# Tuning a helical minibinder against a DsrE family protein

The surface covered by the binder was a helical stretch near the N-terminus of the target, a DsrE family protein from Bacteroidota. Along it, exposed aromatic side chains lay among polar ones. The binder, a 72-residue miniprotein, met it with two helices.

Target sequence: MKSKLLFALAALLLWMSNTALAQKNNKERFKKHQIVMQLTSADVLVHKSLVKQLNNLKNGWGDTVAIEVVCHGPGLDFLVTEKTKYKEEIYKLKERGIVFTACENSMREREVTKEAILPDMNFVLMGIGEIVLKQEQGWTYIKAGF

Starting binder: KIIILIFLILFLIYQYKEYKTFKKEKKKELKRLRKTFPEETVKKIEKEDNKIENQLKLSIIQTILLIIFLLQ

Co-folded model of the target and the binder:
Amino acid sequence: MKSKLLFALAALLLWMSNTALAQKNNKERFKKHQIVMQLTSADVLVHKSLVKQLNNLKNGWGDTVAIEVVCHGPGLDFLVTEKTKYKEEIYKLKERGIVFTACENSMREREVTKEAILPDMNFVLMGIGEIVLKQEQGWTYIKAGF
Amino acid sequence: KIIILIFLILFLIYQYKEYKTFKKEKKKELKRLRKTFPEETVKKIEKEDNKIENQLKLSIIQTILLIIFLLQ
């Protein structure tokens, strides 16, 4: 009787341990790659590089990558309707699930209204704060372009 | 006794769905990776994925064995 109880307890503990490990490994295996990219440059060559980087990431990883591009400082120009050279590419990338975020503090400092920003963009009060919060949530940081 | 058995059967159904989902996602991901990375890299990833698949299978087998033990 004691030996059957000890065997049952050992089998239960083994089952709990193996099941927990299997579920943990399964959950982590298909956890999305999460990338926050920081764009601070008004340089069109940097913007071209960024668009190429975003396409490469989506072509390679598809739905398993989540990407937010935080545009602040001079990087706001990428999202300003009258300044951007990449309007069509931005909307194609949005269709693929990429989030483009404008920093409201930068917009105020640079006298950019929400009406000047491409429609359907995301906004945050503090761009660097968003980048910090995303990294604290486990997102990988990449400097946008070069 | 009967409450535990109901729980284990429901958990087994959950485990089976989890396992089928993993196999589907593994096949899909390996297919995507082959478009981007050399076969040597993909083989290493596949080997690790097969370990996870086997862990899921082992867990299911153990749940079945617990159910059989309770039915005695």

The target's Trp15 was surrounded by the binder's Leu8, Phe11, Gln62, Thr63 and Leu66. Farther along, the target's Asn26, Arg29 and Phe30 met a mixture of hydrophobic and acidic side chains. All structures and effects on binding described here were computed predictions, not measurements. Each step applied binder substitutions to the best design so far and was compared with it.

## Step 1: Q62R

The binder's Gln62 packed against the target's Trp15 and Asn18 and hydrogen-bonded to the latter. Variant Q62R was predicted to be a compromised binder. No reliable pose emerged. Arginine is longer and charged, and probably could not reproduce the neutral amide's fit.

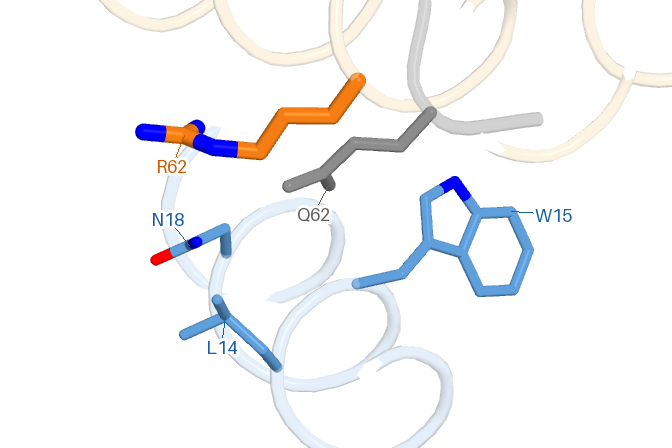
Q62R beside the target's Leu14, Trp15 and Asn18, with the old side chain gray, the new one orange and target residues blue. The close-ups each come from a single predicted structure, whose polar contacts are dashed; a bond that most other predictions lack is treated as absent in the text.

## Step 2: I45F+D49E+I52A

The binder's Ile45 grazed the target's Arg29, Asp49 formed a salt bridge with it, and Ile52 packed against the target's Asn25, Asn26 and Arg29. Following I45F+D49E+I52A, predicted binding was far weaker. The pose became uncertain, and with three neighbors of that arginine changed together, none could be singled out.

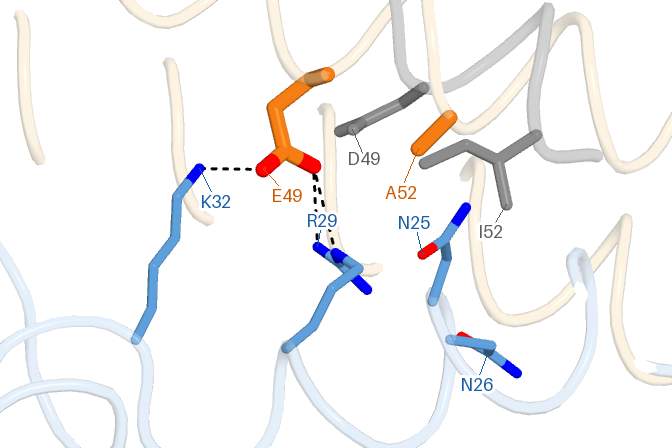
D49E and I52A near the target's Asn25, Asn26, Arg29 and Lys32.

## Step 3: I52A

This substitution shortened only the binder's Ile52, which lay against the target's Asn25, Asn26 and Arg29. In the computational screen, I52A was predicted to weaken binding greatly. The complex could not be modelled with confidence. Alanine probably left a gap, showing that even polar side chains can offer useful packing surface. This loss alone could have accounted for step 2.

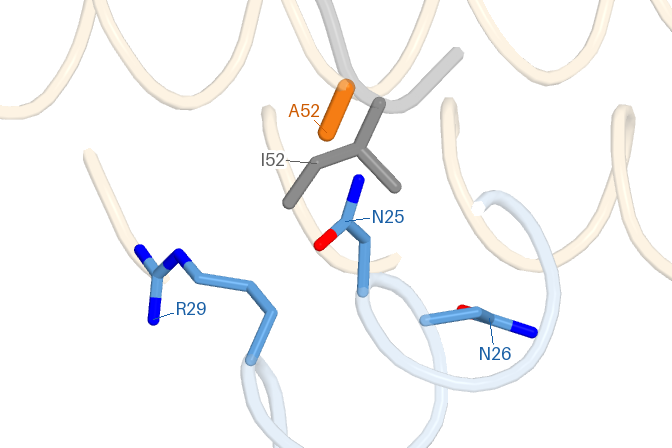
I52A with the target's Asn25, Asn26 and Arg29.

## Step 4: L56K

The binder's Leu56 rested on the target's Ala22 and Asn26. After L56K, the binder likely bound far more loosely. It had no dependable placement. Lysine presumably brought a charge into a packed site with no acidic partner to compensate.

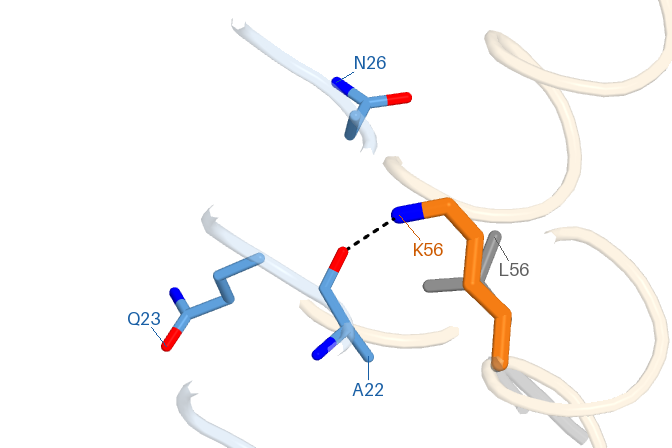
L56K with the target's Ala22, Gln23 and Asn26.

## Step 5: F7V+D49N+L66I

The binder's Phe7 brushed the target's Trp15, Leu66 packed against it, and Asp49 paired with the target's Arg29. The takeaway for F7V+D49N+L66I was that predicted binding held about steady, so the starting design was retained.

Val7 made no lasting contact, Ile66 kept the tryptophan packing, and Asn49 hydrogen-bonded to the target's Arg29. The binder's Glu29 gained a salt bridge to that arginine, perhaps compensating for the lost one. The binder's Arg32 also gained packing on the target's Asn59 and Gly62, while its Gln62 stopped packing on the target's Asn18.

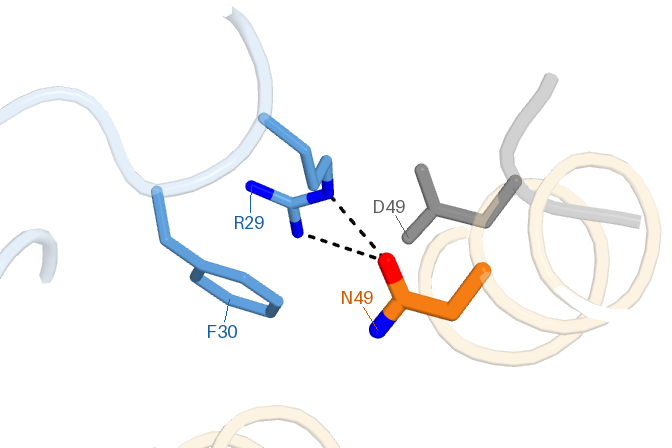
D49N with the target's Arg29 and Phe30.

## Step 6: F11Y+E29Q+L56Q

The binder's Phe11 packed on the target's Trp15 and Thr19, Glu29 on Phe30, and Leu56 on Ala22 and Asn26. Variant F11Y+E29Q+L56Q behaved in the model as a compromised binder. Its pose was unreliable. Adding polar groups at positions 11 and 56 may have disturbed packing, although no substitution was isolated.

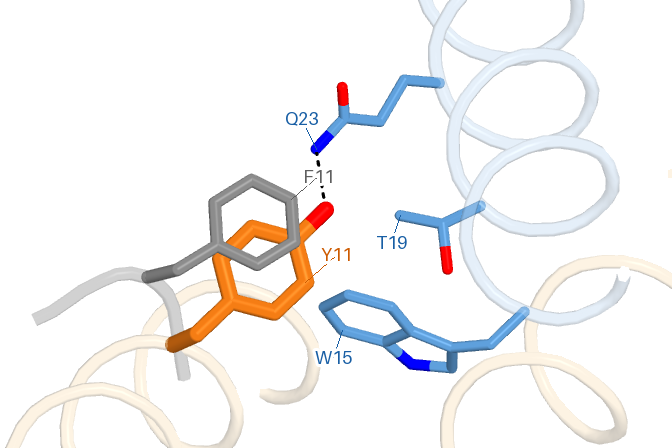
F11Y with the target's Trp15, Thr19 and Gln23.

## Step 7: I45S+I52S+L66F

The binder's Ile45 skimmed the target's Arg29, Ile52 covered Asn25, Asn26 and Arg29, and Leu66 lay against Trp15. Following I45S+I52S+L66F, the binder was expected to bind much more weakly. No convincing complex formed. Serine at 52 plausibly left the same gap as alanine, though the other substitutions may have contributed.

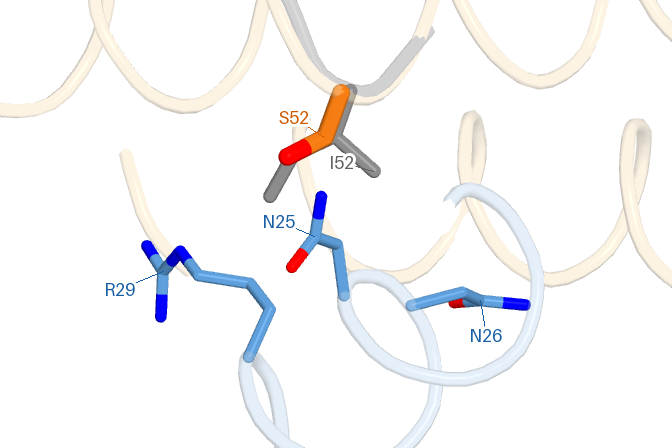
I52S, laid onto the earlier design's pose, with the target's Asn25, Asn26 and Arg29.

## Step 8: F22L

The ring of the binder's Phe22 packed against the target's Asn26 and Phe30. In the screen, F22L was predicted to weaken binding. The pose was no longer secure. Leucine preserved hydrophobicity, so the ring's size or flat shape probably mattered.

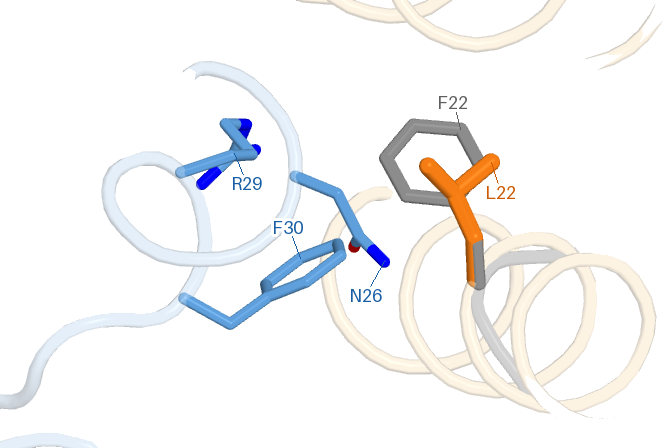
F22L, laid onto the earlier design's pose, with the target's Asn26, Arg29 and Phe30.

## Step 9: F22T

Threonine next replaced the same binder ring, which contacted the target's Asn26 and Phe30. After F22T, binding was likely far looser. Again the placement was uncertain. Smaller and more polar than leucine, and less suited to a helix, threonine presumably preserved even less of the packing.

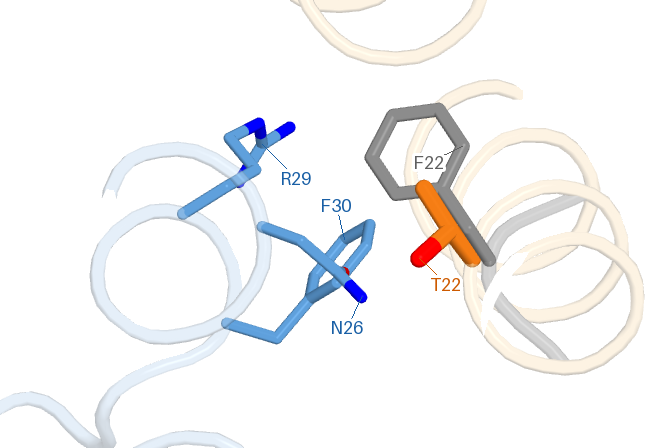
F22T, laid onto the earlier design's pose, with the target's Asn26, Arg29 and Phe30.

## Step 10: F37Q

The binder's Phe37 sat in a loop without persistent target contact. The takeaway for F37Q was that predicted binding improved, and the variant became the best design so far. Gln37 lightly touched the target's Asn59 and Gly60, and the binder's Arg32 gained packing on the target's Gly62. A polar loop residue may have helped this edge settle, though such light contacts explain little.

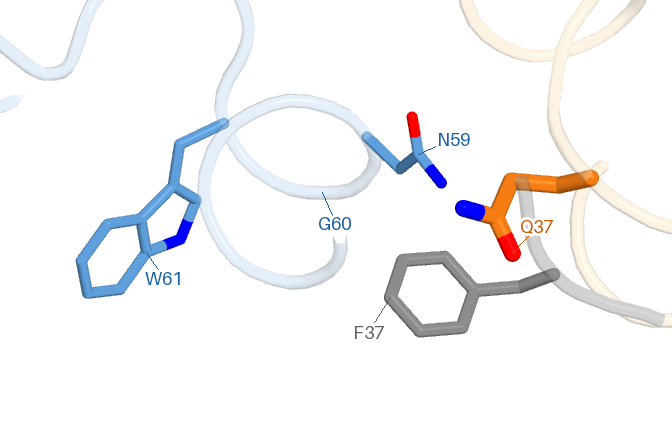
F37Q with the target's Asn59, Gly60 and Trp61.

## Step 11: E29S

The binder's Glu29 packed against the target's Phe30. Variant E29S was modelled as an improved binder and was carried forward with F37Q. Ser29 kept that packing and hydrogen-bonded to the target's Arg29, while the binder's Arg32 gained packing on the target's Asn59. The small hydroxyl side chain apparently fitted here better than a long acid, despite the nearby positive charge.

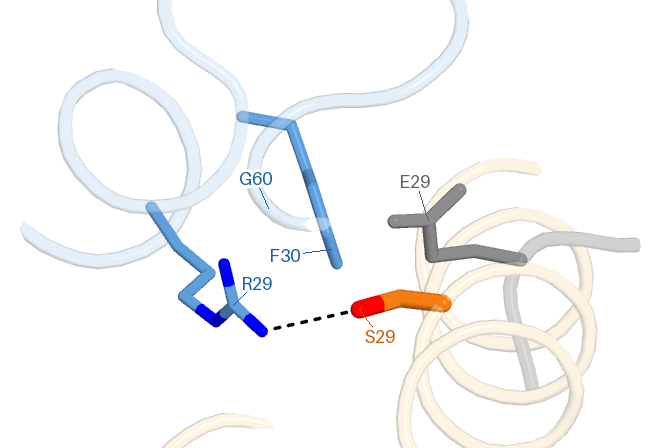
E29S with the target's Arg29, Phe30 and Gly60.

## Step 12: K28L

The binder's Lys28 formed a salt bridge with Asp63 in a target loop. Following K28L, predicted binding was much weaker. Leu28 found no stable contact, and the binder's Arg32 lost its hydrogen bonds to the backbone of the target's Asn59 and Gly60. The charge pair probably helped hold those neighboring bonds in place.

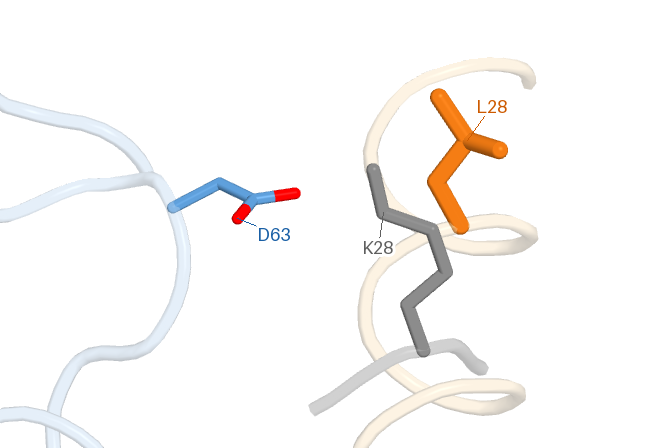
K28L with the target's Asp63.

## Step 13: Y14G+R32A+D49E

The binder's Tyr14 grazed the target's Gln23, and Asp49 paired with the target's Arg29. The binder's Arg32 hydrogen-bonded to the target's backbone at Asn59 and Gly60 and packed on Asn59, Trp61 and Gly62. In the screen, Y14G+R32A+D49E was predicted to weaken binding severely. No trustworthy pose remained. Losing the arginine was a plausible cause, but glycine could have destabilized the first helix, and the longer acid might have fitted poorly.

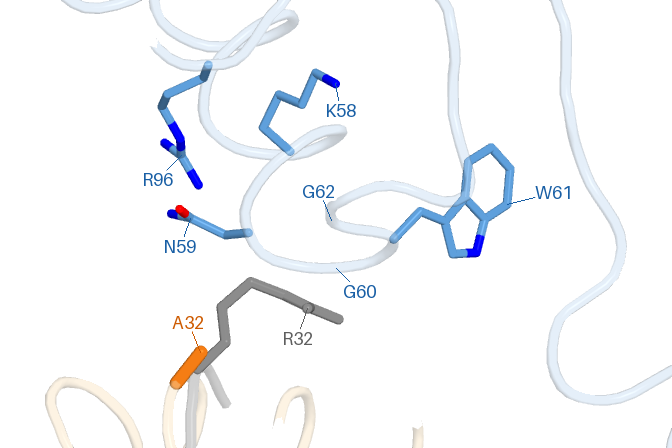
R32A, laid onto the earlier design's pose, with the target's Lys58, Asn59, Gly60, Trp61, Gly62 and Arg96.

## Step 14: E18A

The binder's Glu18 hydrogen-bonded to the target's Asn26. After E18A, the binder likely bound about as before, and the substitution was not kept. Ala18 only brushed the target's Gln23 and Asn26. The hydrogen bond evidently added little, perhaps because water could satisfy the same groups.

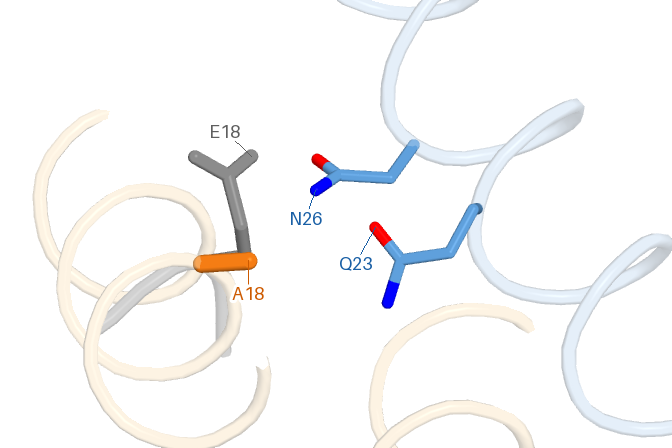
E18A with the target's Gln23 and Asn26.

## Step 15: D49L

The binder's Asp49 packed against the target's Arg29 and formed a salt bridge with it. The takeaway for D49L was that predicted binding deteriorated sharply. The binder could not be placed confidently. Leucine cannot hydrogen-bond through its side chain, whereas the asparagine tolerated in step 5 could, suggesting that the arginine needed a polar partner here.

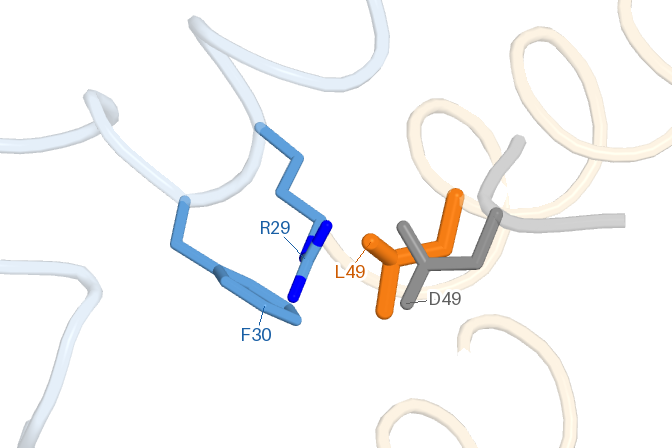
D49L with the target's Arg29 and Phe30.

## Step 16: E25L+K26R+L56M

The binder's Glu25 packed on the target's Phe30, Lys26 grazed that ring, and Leu56 contacted the target's Ala22 and Asn26. Variant E25L+K26R+L56M was predicted to be an improved binder and became the best design so far.

Leu25 packed on the ring, Arg26 remained marginal, and Met56 packed on the target's Asn26. The binder's Ile52 regained packing on that asparagine, while Phe22 lost a contact with the target's Arg29. Leucine may have suited the aromatic surface better than glutamate, and flexible methionine may have eased the fit, but their contributions were not separated.

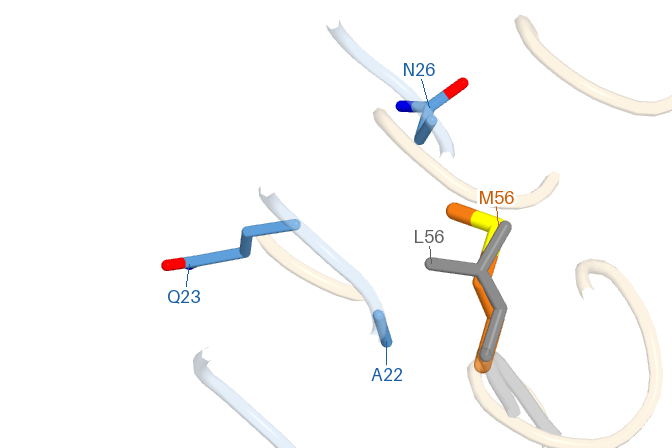
L56M with the target's Ala22, Gln23 and Asn26.

## Step 17: L25I+R26H+M56L

The binder's Leu25 and, marginally, Arg26 touched the target's Phe30, while Met56 lay on the target's Asn26. Following L25I+R26H+M56L, the binder was expected to bind more weakly. Ile25 and His26 kept similar contacts, but Leu56 packed on the target's Ala22 instead. The binder also lost Glu18's hydrogen bond to the target's Asn26 and Ser29's packing on Phe30. Altered side-chain shapes may have shifted the helices, though no single cause was established.

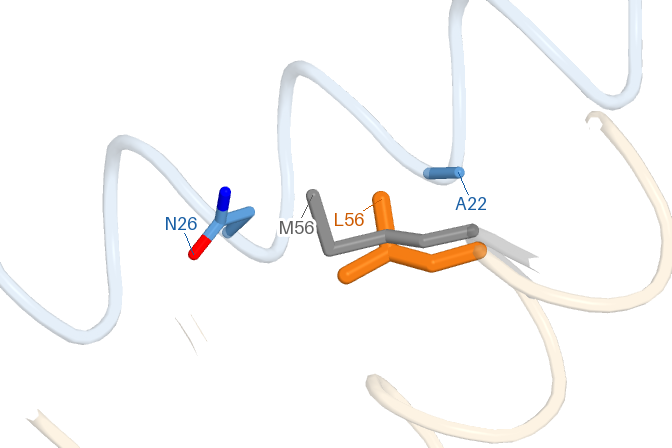
M56L with the target's Ala22 and Asn26.

## The resulting design

The best design overall came from step 16 and carried E25L+K26R+E29S+F37Q+L56M. Its interface was modelled confidently, and its predicted binding was far better than the starting design's.

Final binder: KIIILIFLILFLIYQYKEYKTFKKLRKKSLKRLRKTQPEETVKKIEKEDNKIENQMKLSIIQTILLIIFLLQ

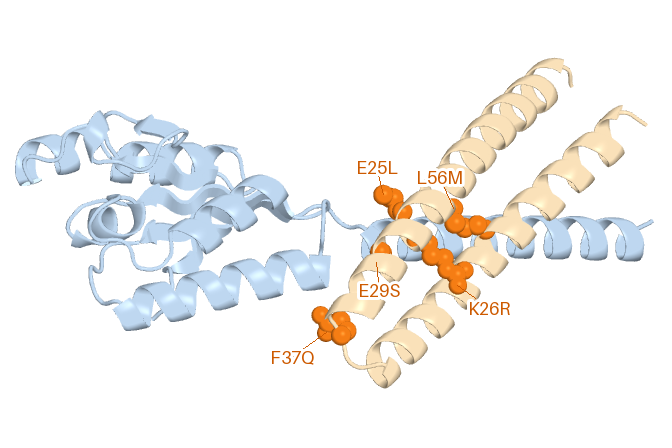
The whole final complex, with the target pale blue, the binder pale orange and side chains that differ from the start as orange spheres.

## What this target wants from a binder

Against the target's Asn25, Asn26, Arg29 and Phe30, the predictions favored substantial hydrophobic side chains on the binder: isoleucine at 52, phenylalanine at 22 and, as part of a combination, leucine at 25 and methionine at 56. The target's Arg29 was best served by short polar partners, aspartate or possibly asparagine at binder position 49 and serine at 29.

Around the target's Trp15, the favored design retained hydrophobic residues at binder positions 8, 11 and 66, with glutamine at 62 reaching the target's Asn18. At the other end, it paired the binder's Lys28 with the target's Asp63, held the target's Asn59 and Gly60 backbone with Arg32, and placed glutamine in the binder's loop at 37. The hydrogen bond from the binder's Glu18 appeared dispensable.

The predictions argued against shrinking binder positions 22 or 52, introducing lysine at 56 or arginine at 62, and replacing the charged residues at 28 or 49 with leucine.